# Changing a minibinder against a DUF2934 domain-containing protein

The target is a DUF2934 domain-containing protein from the PVC group.

Target sequence: MTPTAKKKTTGSSTGARKKATRKATRRTATAAGTRRTRKTITNEERYKMIQTAAYLRAEKNGFSGDPVQYWLEAEKEIDDRLVASGIKVKG

Starting binder sequence: NVKEAIEKIEKQLEEIIEEAKKSGSPEEALRAIYKIAFAFISEYILSKKKLTKEDLEELVRLIKKARKAIRELYKKKKN

The two are predicted to dock like this:
């Protein structure tokens, strides 16, 4: 049982531990919940993200491939990122 | 509607090619070509307008044709 493993339990609270603990918990949960569960983007924003990603794929390949293929790859990339971030598309 | 949009894109591509001939910026032209392609795809999906296979193939054909024209300008500019 080492103080190093539990250092934040006592030292970080400093005597107002319910305040610091709850504040940290609320801030973390609020930021995570608001940004992850309630964060949404419009279809327009999603397609702009895809458009930008598709352009970057085309640029990386020297503008030599099929634009439809770049679009499809970019769409998967963006959708995977949105899912991972908990962002919903509304619209 | 889609036919008019494709005709507009064809004109834009012709203008990009002509501009590349004058100013000699093939990379800028290729950039513009792909931006037009992606903007069209985005606009039509957002509008939920029906795209026939023929319309999509025509768009791709026009893009590939313009790209080839720009790449030929690279060869001429190199000379």
């Amino acid at each position: 049982m080492t103080p190093t493993a539990k250092k934040k339990t006592t030292g970080s609270s400093t005597g107002a531990r319910k305040k610091a603990t709850r504040k940290a918990t609320r801030r973390t949960a609020t930021a995570a919940g608001t940004r992850r569960t309630r964060k949404t983007i419009t279809n327009e924003e999603r397609y702009k993200m895809i458009q930008t990603a598709a352009y970057l794929r085309a640029e990386k390949n020297g503008f030599s491939g099929d634009p439809v293929q770049y679009w499809l790859e970019a769409e998967k990339e963006i959708d995977d990122r949105l899912v991972a971030s908990g962002i919903k598309v509304k619209g | 509607n889609v036919k008019e949009a494709i005709e507009k894109i064809e004109k834009q591509l012709e203008e990009i090619i002509e501009e590349a001939k004058k100013s000699g910026s093939p990379e800028e032209a290729l950039r513009a070509i792909y931006k037009i392609a992606f903007a069209f795809i985005s606009e039509y999906i957002l509008s939920k307008k029906k795209l026939t296979k023929e319309d999509l193939e025509e768009l791709v054909r026009l893009i590939k044709k313009a790209r080839k024209a720009i790449r030929e300008l690279y060869k001429k500019k190199k000379n």

All structures and rankings here are computed predictions, and none has been confirmed by experiment.

## R31F and K64V

The first variant combines R31F and K64V and ranks worse than the starting design, which remains the reference. On the binder's second helix, Arg31 hydrogen-bonds to target Tyr55 and lies against target Phe63. Lys64, on the third helix, only grazes target Asp66. Both replacements are nonpolar, so lost polar interactions may be responsible, but the variant cannot be placed reliably on the target.

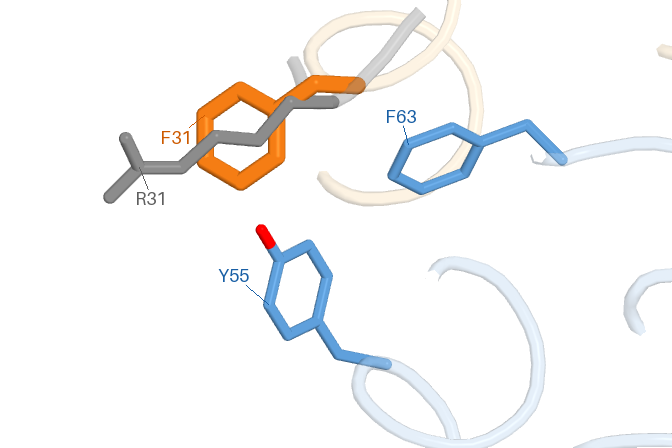
R31F beside target Tyr55 and Phe63, with the old side chain in gray, the new one in orange and target residues in blue. Each close-up shows one of several predicted models, with close polar atoms joined by dashes; the description keeps to bonds found in a majority of the models.

## Y34W, I45K and L46I

With Y34W, I45K and L46I, the design ranks far better and becomes the reference. Binder Tyr34 rests against target Ala58, Phe63, Pro67 and Tyr70. Tryptophan keeps these partners and adds target Tyr55 and Asp66, while giving up a hydrogen bond to the backbone of target Gly65.

Farther along the second helix, Lys45 keeps target Tyr47 but leaves Trp71, and Ile46 trades target Asn43 for Lys48. Binder Lys64 also gains a salt bridge to target Asp66. The broader ring at 34 plausibly covers its largely nonpolar patch more fully, though the gain cannot be assigned to any one change.

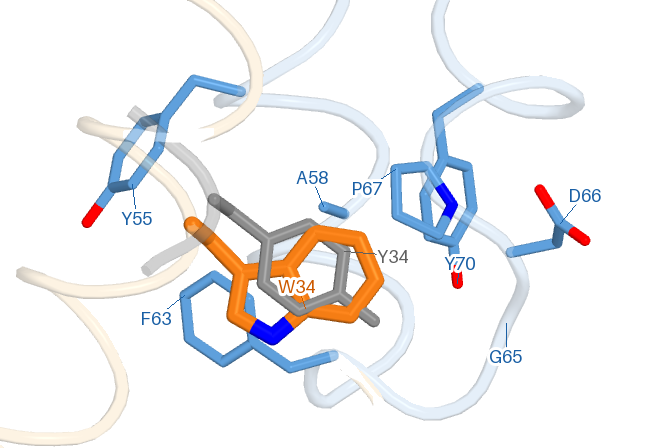
Y34W among target Tyr55, Ala58, Phe63, Gly65, Asp66, Pro67 and Tyr70.

## K77L

K77L ranks better and is carried forward. This position lies near the end of the binder's third helix, where neither lysine nor leucine makes lasting contact with the target. Leucine generally suits helices, but the contacts do not explain the improvement.

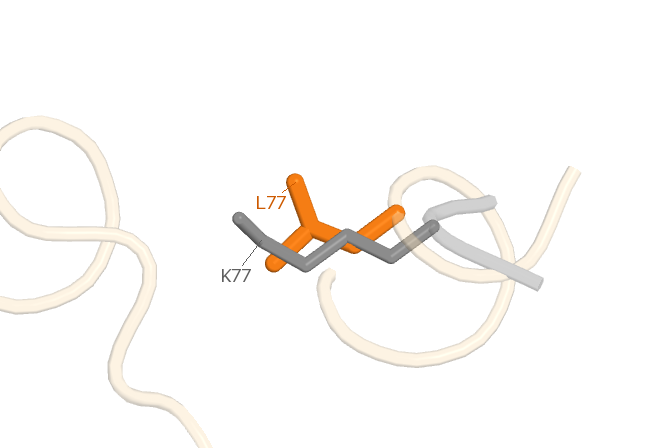
K77L, with no target residue near enough to be drawn.

## F38W, A39H and K64H

Together, F38W, A39H and K64H rank far worse. In the reference, binder Phe38 nestles among target Ala54, Tyr55, Ala58, Pro67 and Tyr70, Ala39 brushes target Gln51, and Lys64 pairs with target Asp66. The variant has no dependable predicted placement. Larger rings may crowd the middle of the interface, and a mostly neutral histidine would be a poor salt-bridge partner.

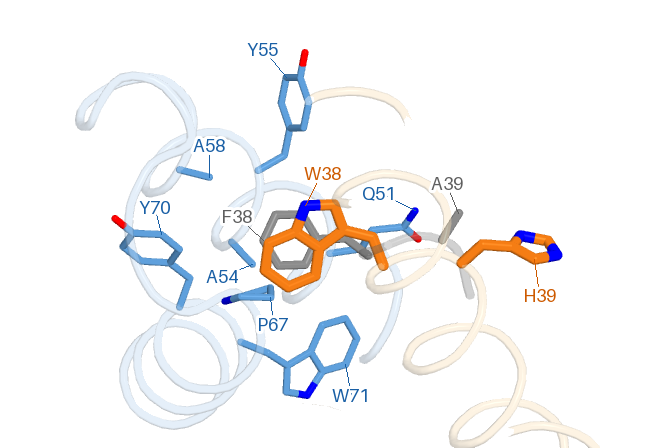
F38W and A39H near target Gln51, Ala54, Tyr55, Ala58, Pro67, Tyr70 and Trp71.

## I41Q, K64R and R71K

The variant carrying I41Q, K64R and R71K ranks far worse. Binder Gln41 still meets target Trp71, but offers that ring a polar side chain in place of a hydrocarbon. On the third helix, Arg64 loses the salt bridge to target Asp66, and Lys71 loses arginine's hydrogen bond to the backbone of target Gly62. Whichever change costs most, preserving a charge does not guarantee preserving its contacts.

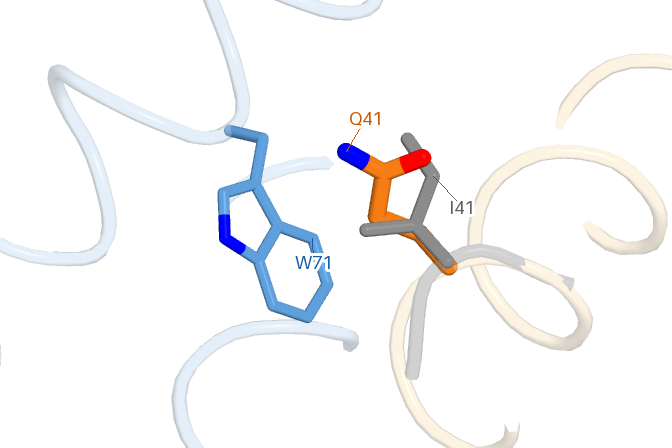
I41Q next to target Trp71.

## I41A and R71I

Pairing I41A with R71I gives a far worse ranking. Binder Ala41 stays in contact with target Trp71, though it has less surface to offer than isoleucine. Binder Ile71 has no side-chain hydrogen-bond donor, and the link to target Gly62 disappears. Thinner packing, the missing bond or both could account for the drop.

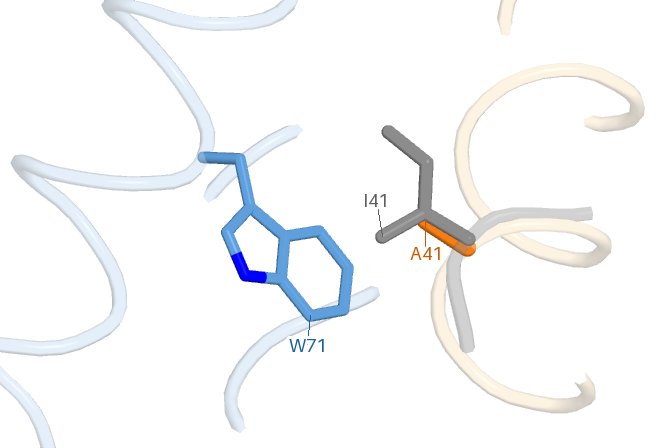
I41A next to target Trp71.

## R71E

On its own, R71E ranks far worse. The hydrogen bond to target Gly62 is gone, and other contacts along the third helix go too: binder Val60 leaves target Asp66 and Val68, and binder Ile63 leaves target Pro67. This suggests that Arg71 helps hold the helix against the target's loop. Glutamate cannot donate the same bond, and its negative charge may also be unwelcome near backbone oxygens.

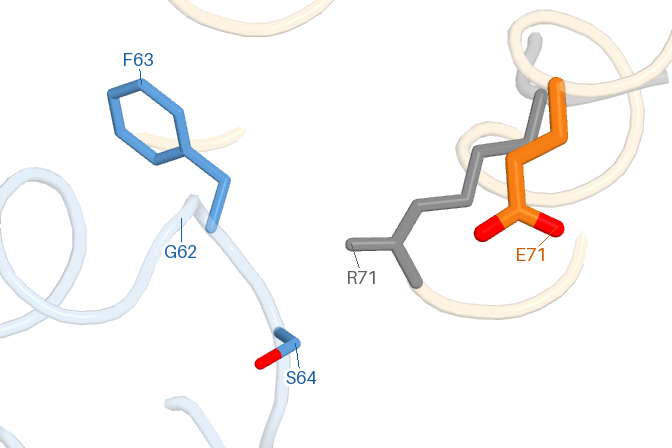
R71E by target Gly62, Phe63 and Ser64.

## L56K

L56K ranks far worse than the reference. Leu56, on the binder's third helix, makes a nonpolar contact with target Val68 that lysine does not maintain. Binder Arg67 also loses its hold on target Ser64. A charged side chain is probably a poor partner for valine, and the disturbance seems to travel along the helix.

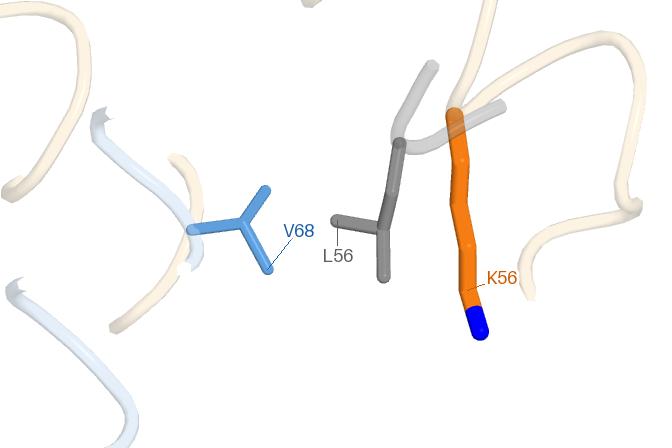
L56K beside target Val68.

## L56Y, R67Y and R71L

Combining L56Y, R67Y and R71L leaves the design ranked far worse. Binder Tyr56 still reaches target Val68. In the reference, however, binder Arg67 hydrogen-bonds to the backbone of target Phe63, Ser64 and Gly65, whereas tyrosine only skims that loop. Binder Leu71 loses the bond to target Gly62 as well. Removing this network is a likely cause, although the ring at 56 may contribute.

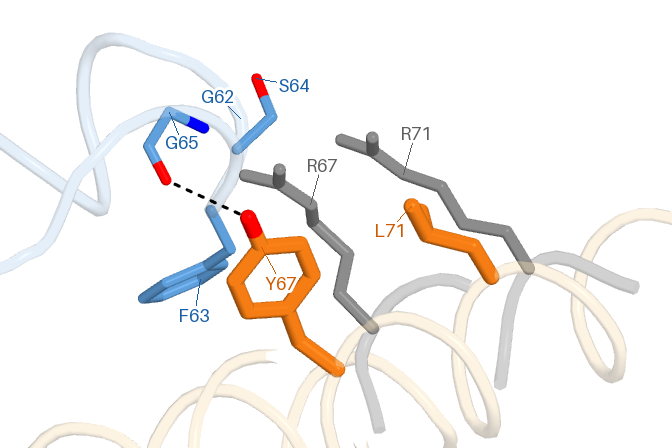
R67Y and R71L along target Gly62, Phe63, Ser64 and Gly65.

## E15A and V60S

E15A with V60S ranks better, and both changes enter the reference. Position 15, on the binder's first helix, has no lasting target contact either way. Binder Val60 lies against target Asp66, Pro67 and Val68; serine gives up Val68, keeps Pro67 and hydrogen-bonds to Asp66. Binder Lys64 now also rests against that aspartate. A small hydroxyl plausibly suits the acidic neighbor better than valine does, but V60S is not tested alone.

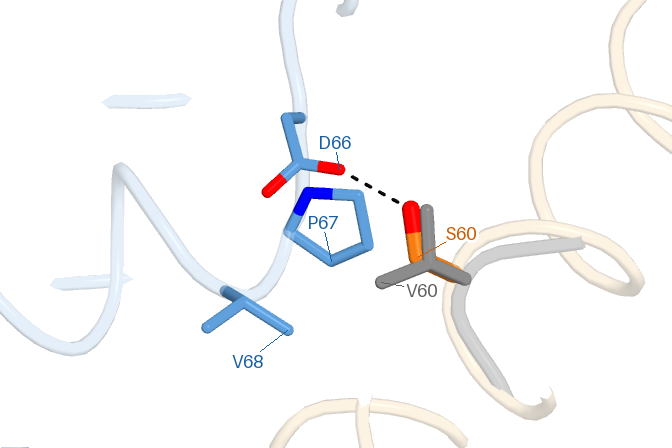
V60S beside target Asp66, Pro67 and Val68.

## R31Q and F38L

The combination of R31Q and F38L ranks far worse. Binder Gln31 touches target Tyr55 and Phe63 but lacks arginine's hydrogen bond to Tyr55 and its salt bridge to target Glu59. Binder Leu38 keeps target Ala54, Tyr55 and Pro67 while losing Ala58 and Tyr70. The salt bridge from binder Lys64 to target Asp66 also breaks. Both replacements appear to do only part of the original job.

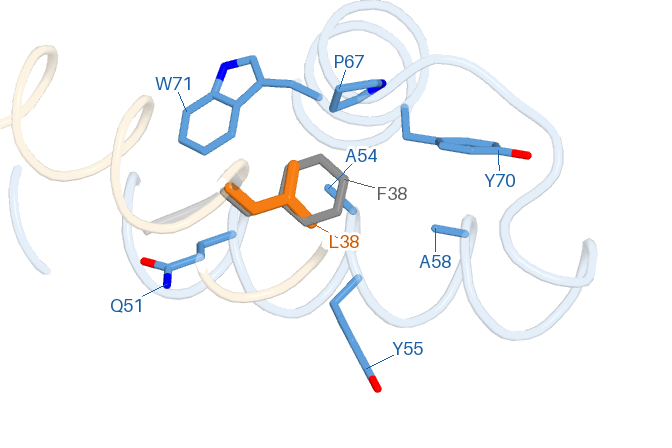
F38L among target Gln51, Ala54, Tyr55, Ala58, Pro67, Tyr70 and Trp71.

## I46Y and R71W

With I46Y and R71W, the ranking is far worse. Binder Ile46 fits against Glu44, Tyr47 and Lys48 on a target helix, and tyrosine retains only Glu44. At the other end of the interface, binder Trp71 makes no stable contact to replace the bond to target Gly62. At both sites, the ring seems to fit less well than the side chain it replaces.

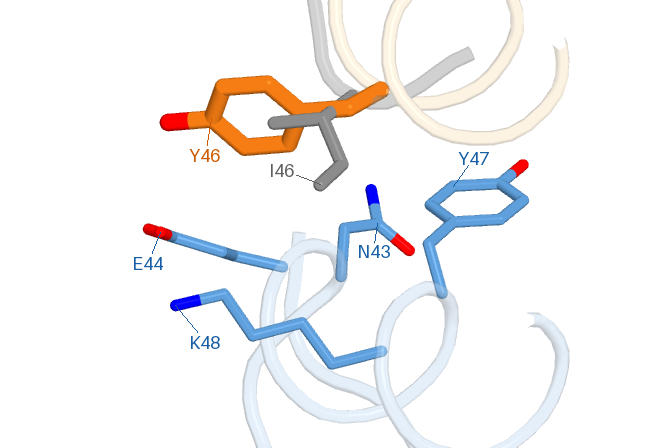
I46Y near target Asn43, Glu44, Tyr47 and Lys48.

## K35M

K35M ranks about the same, so the reference keeps its lysine. Both side chains lean on target Tyr55 from the binder's second helix. The contact probably depends on lysine's long hydrocarbon stem, which methionine can mimic, more than on its charge.

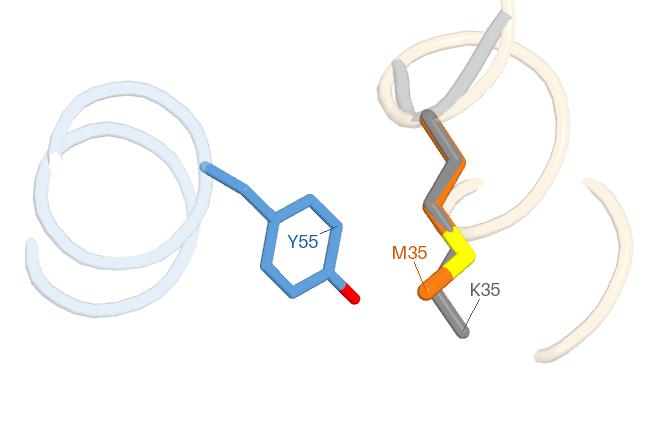
K35M against target Tyr55.

## L56F

The single change L56F ranks far worse. Like leucine, binder Phe56 touches target Val68, so the contacts leave the drop unexplained. Taken with the lysine and tyrosine variants, it suggests that leucine's size and shape matter here, beyond its being nonpolar.

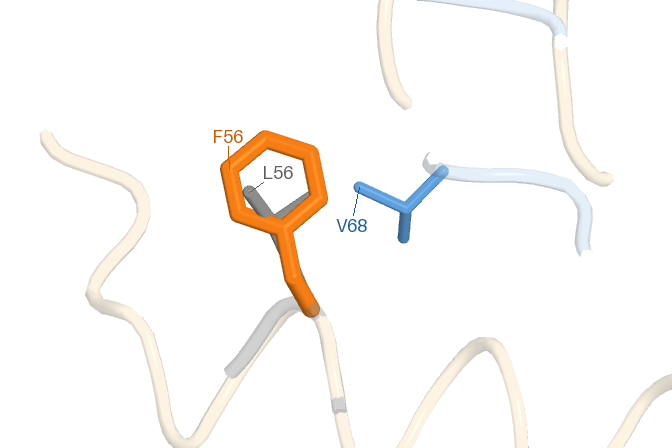
L56F beside target Val68.

## W34N and I41W

W34N plus I41W ranks far worse. The prediction settles on no trustworthy arrangement, so the new contacts are unknown. Asparagine is probably too small and polar to replace binder Trp34 across the patch around target Phe63 and Pro67. Tryptophan at binder position 41 may meanwhile crowd target Trp71, which isoleucine touches in the reference.

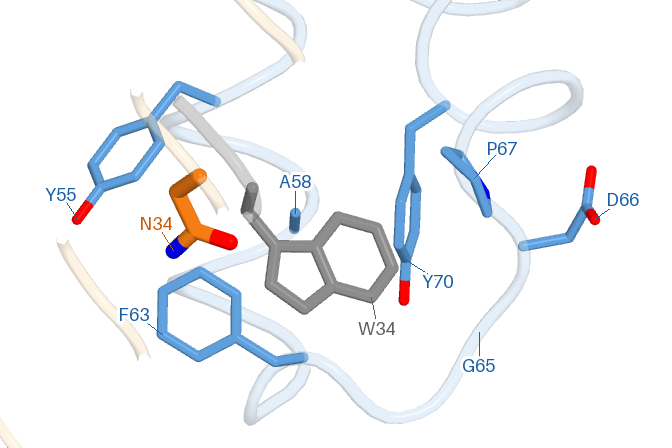
W34N, with the variant overlaid on the reference's pose, near target Tyr55, Ala58, Phe63, Pro67 and Tyr70.

## I46H

I46H ranks worse. Binder His46 keeps target Glu44 and Tyr47 but loses target Lys48. New contacts appear, from binder Ser42 to the backbone of target Tyr47 and from binder Lys45 to target Trp71, without making up the difference. A flat, polar ring seems less suited to this spot than branched isoleucine.

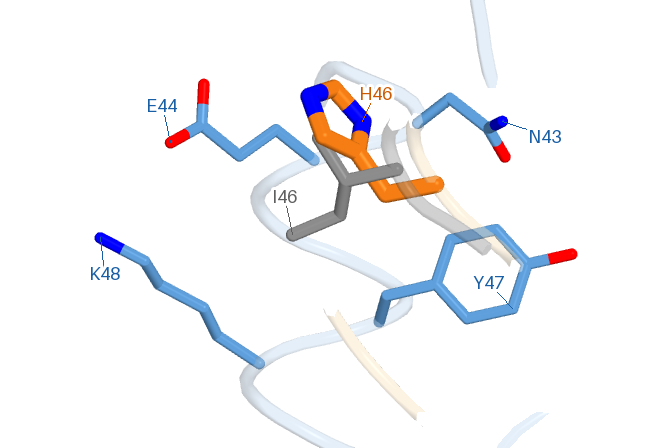
I46H near target Asn43, Glu44, Tyr47 and Lys48.

## L30F and R71K

A variant with L30F and R71K ranks far worse. Binder Phe30 touches target Phe63 as leucine does, while Lys71 again fails to bond to target Gly62. Binder Arg67 loses its bonds to target Phe63 and Ser64, and binder Lys64 its salt bridge, although binder Trp34 picks up new loop contacts. The earlier changes at 71 make lysine a suspect, but they do not clear L30F.

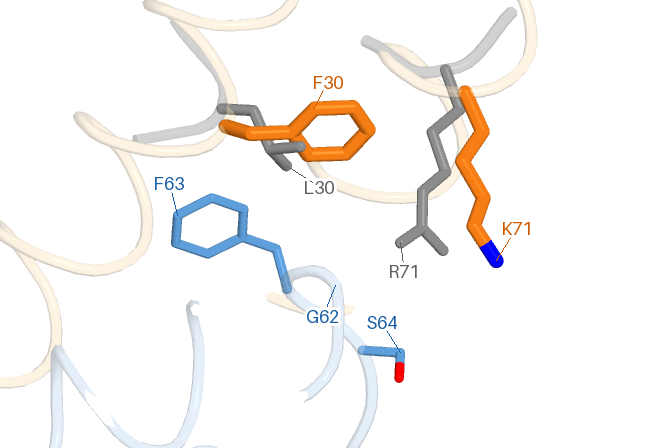
L30F and R71K by target Gly62, Phe63 and Ser64.

## W34I, F38R and K48N

Made together, W34I, F38R and K48N rank far worse, and no reliable complex emerges. The binder's Lys48 sits in a loop and only brushes target Asn43, whereas its Trp34 and Phe38 share the surface around target Tyr55, Ala58, Pro67 and Tyr70. Removing both rings and putting a charge into that largely nonpolar area is the likelier explanation.

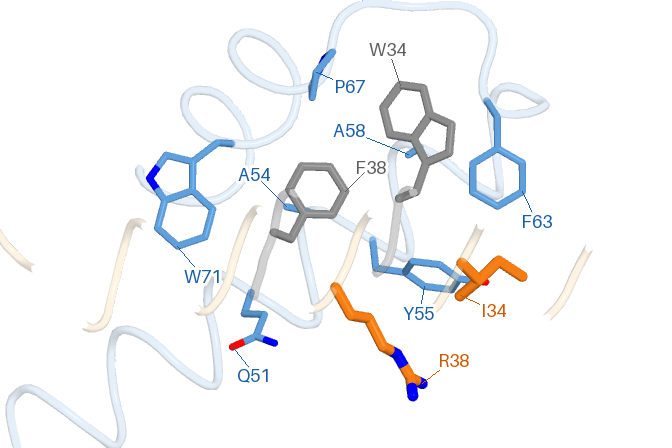
W34I and F38R, overlaid on the reference's pose, near target Ala54, Tyr55, Ala58, Phe63 and Pro67.

## K35Y and I46F

K35Y with I46F ranks far worse. Binder Tyr35 maintains the contact with target Tyr55. Binder Phe46 keeps target Glu44 and Tyr47 and gains Asn43, but loses target Lys48, as every ring tried in place of Ile46 does. That pattern points toward position 46, though the tyrosine may carry a cost of its own.

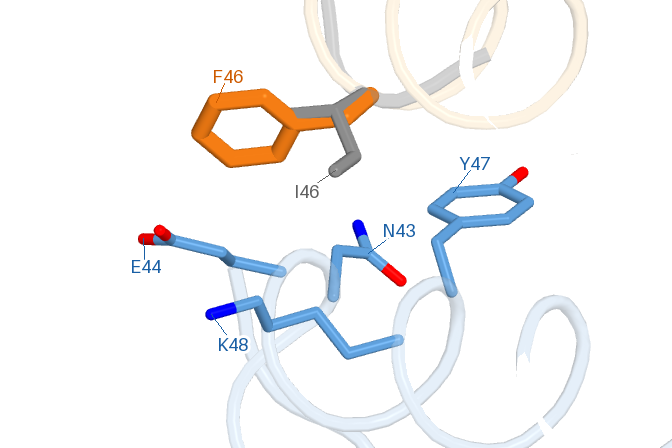
I46F near target Asn43, Glu44, Tyr47 and Lys48.

## The final design: E15A, Y34W, I45K, L46I, V60S and K77L

The best design carries these six changes and ranks far better than the start, with a confidently predicted interface.

Final binder sequence: NVKEAIEKIEKQLEAIIEEAKKSGSPEEALRAIWKIAFAFISEYKISKKKLTKEDLEELSRLIKKARKAIRELYKKLKN

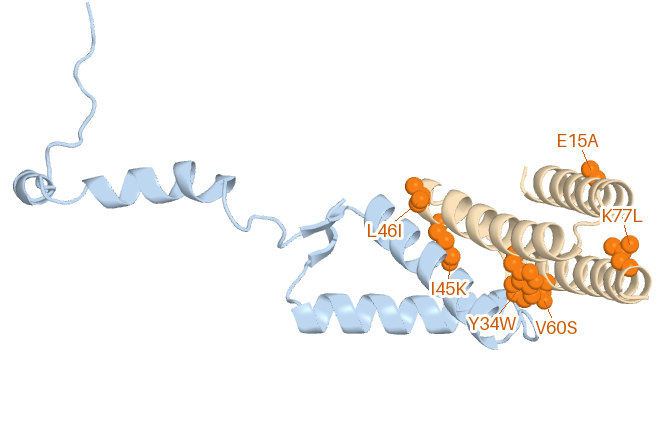
The final complex, with the target in pale blue, the binder in pale orange and side chains that differ from the start as orange spheres.

## What this target wants from a binder

The predictions favor an aromatic center on the binder's second helix, with Trp34 and Phe38 covering the surface around target Tyr55, Ala58, Pro67 and Tyr70. Branched nonpolar side chains surround it: Leu30 on target Phe63, Ile41 on target Trp71, Ile46 by target Tyr47 and Lys48, Leu56 on target Val68 and Ile63 on target Pro67.

They also favor specific polar partners. Binder Arg67 and Arg71 hydrogen-bond to the target's loop backbone from Gly62 to Gly65. Binder Ser60 and Lys64 offer target Asp66 a hydroxyl and a positive charge, and binder Arg31 engages target Tyr55 and Glu59. Binder position 35 accepts either lysine or methionine.

The clearest things to avoid, each shown by a lone change, are histidine at binder position 46, lysine or phenylalanine at 56, and glutamate at 71. Combined changes add less direct warnings against other rings at 46 and against replacing the binder's Trp34, Phe38, Ile41 or interface arginines. Every variant that gives up Arg71 ranks far worse, even when lysine preserves its charge.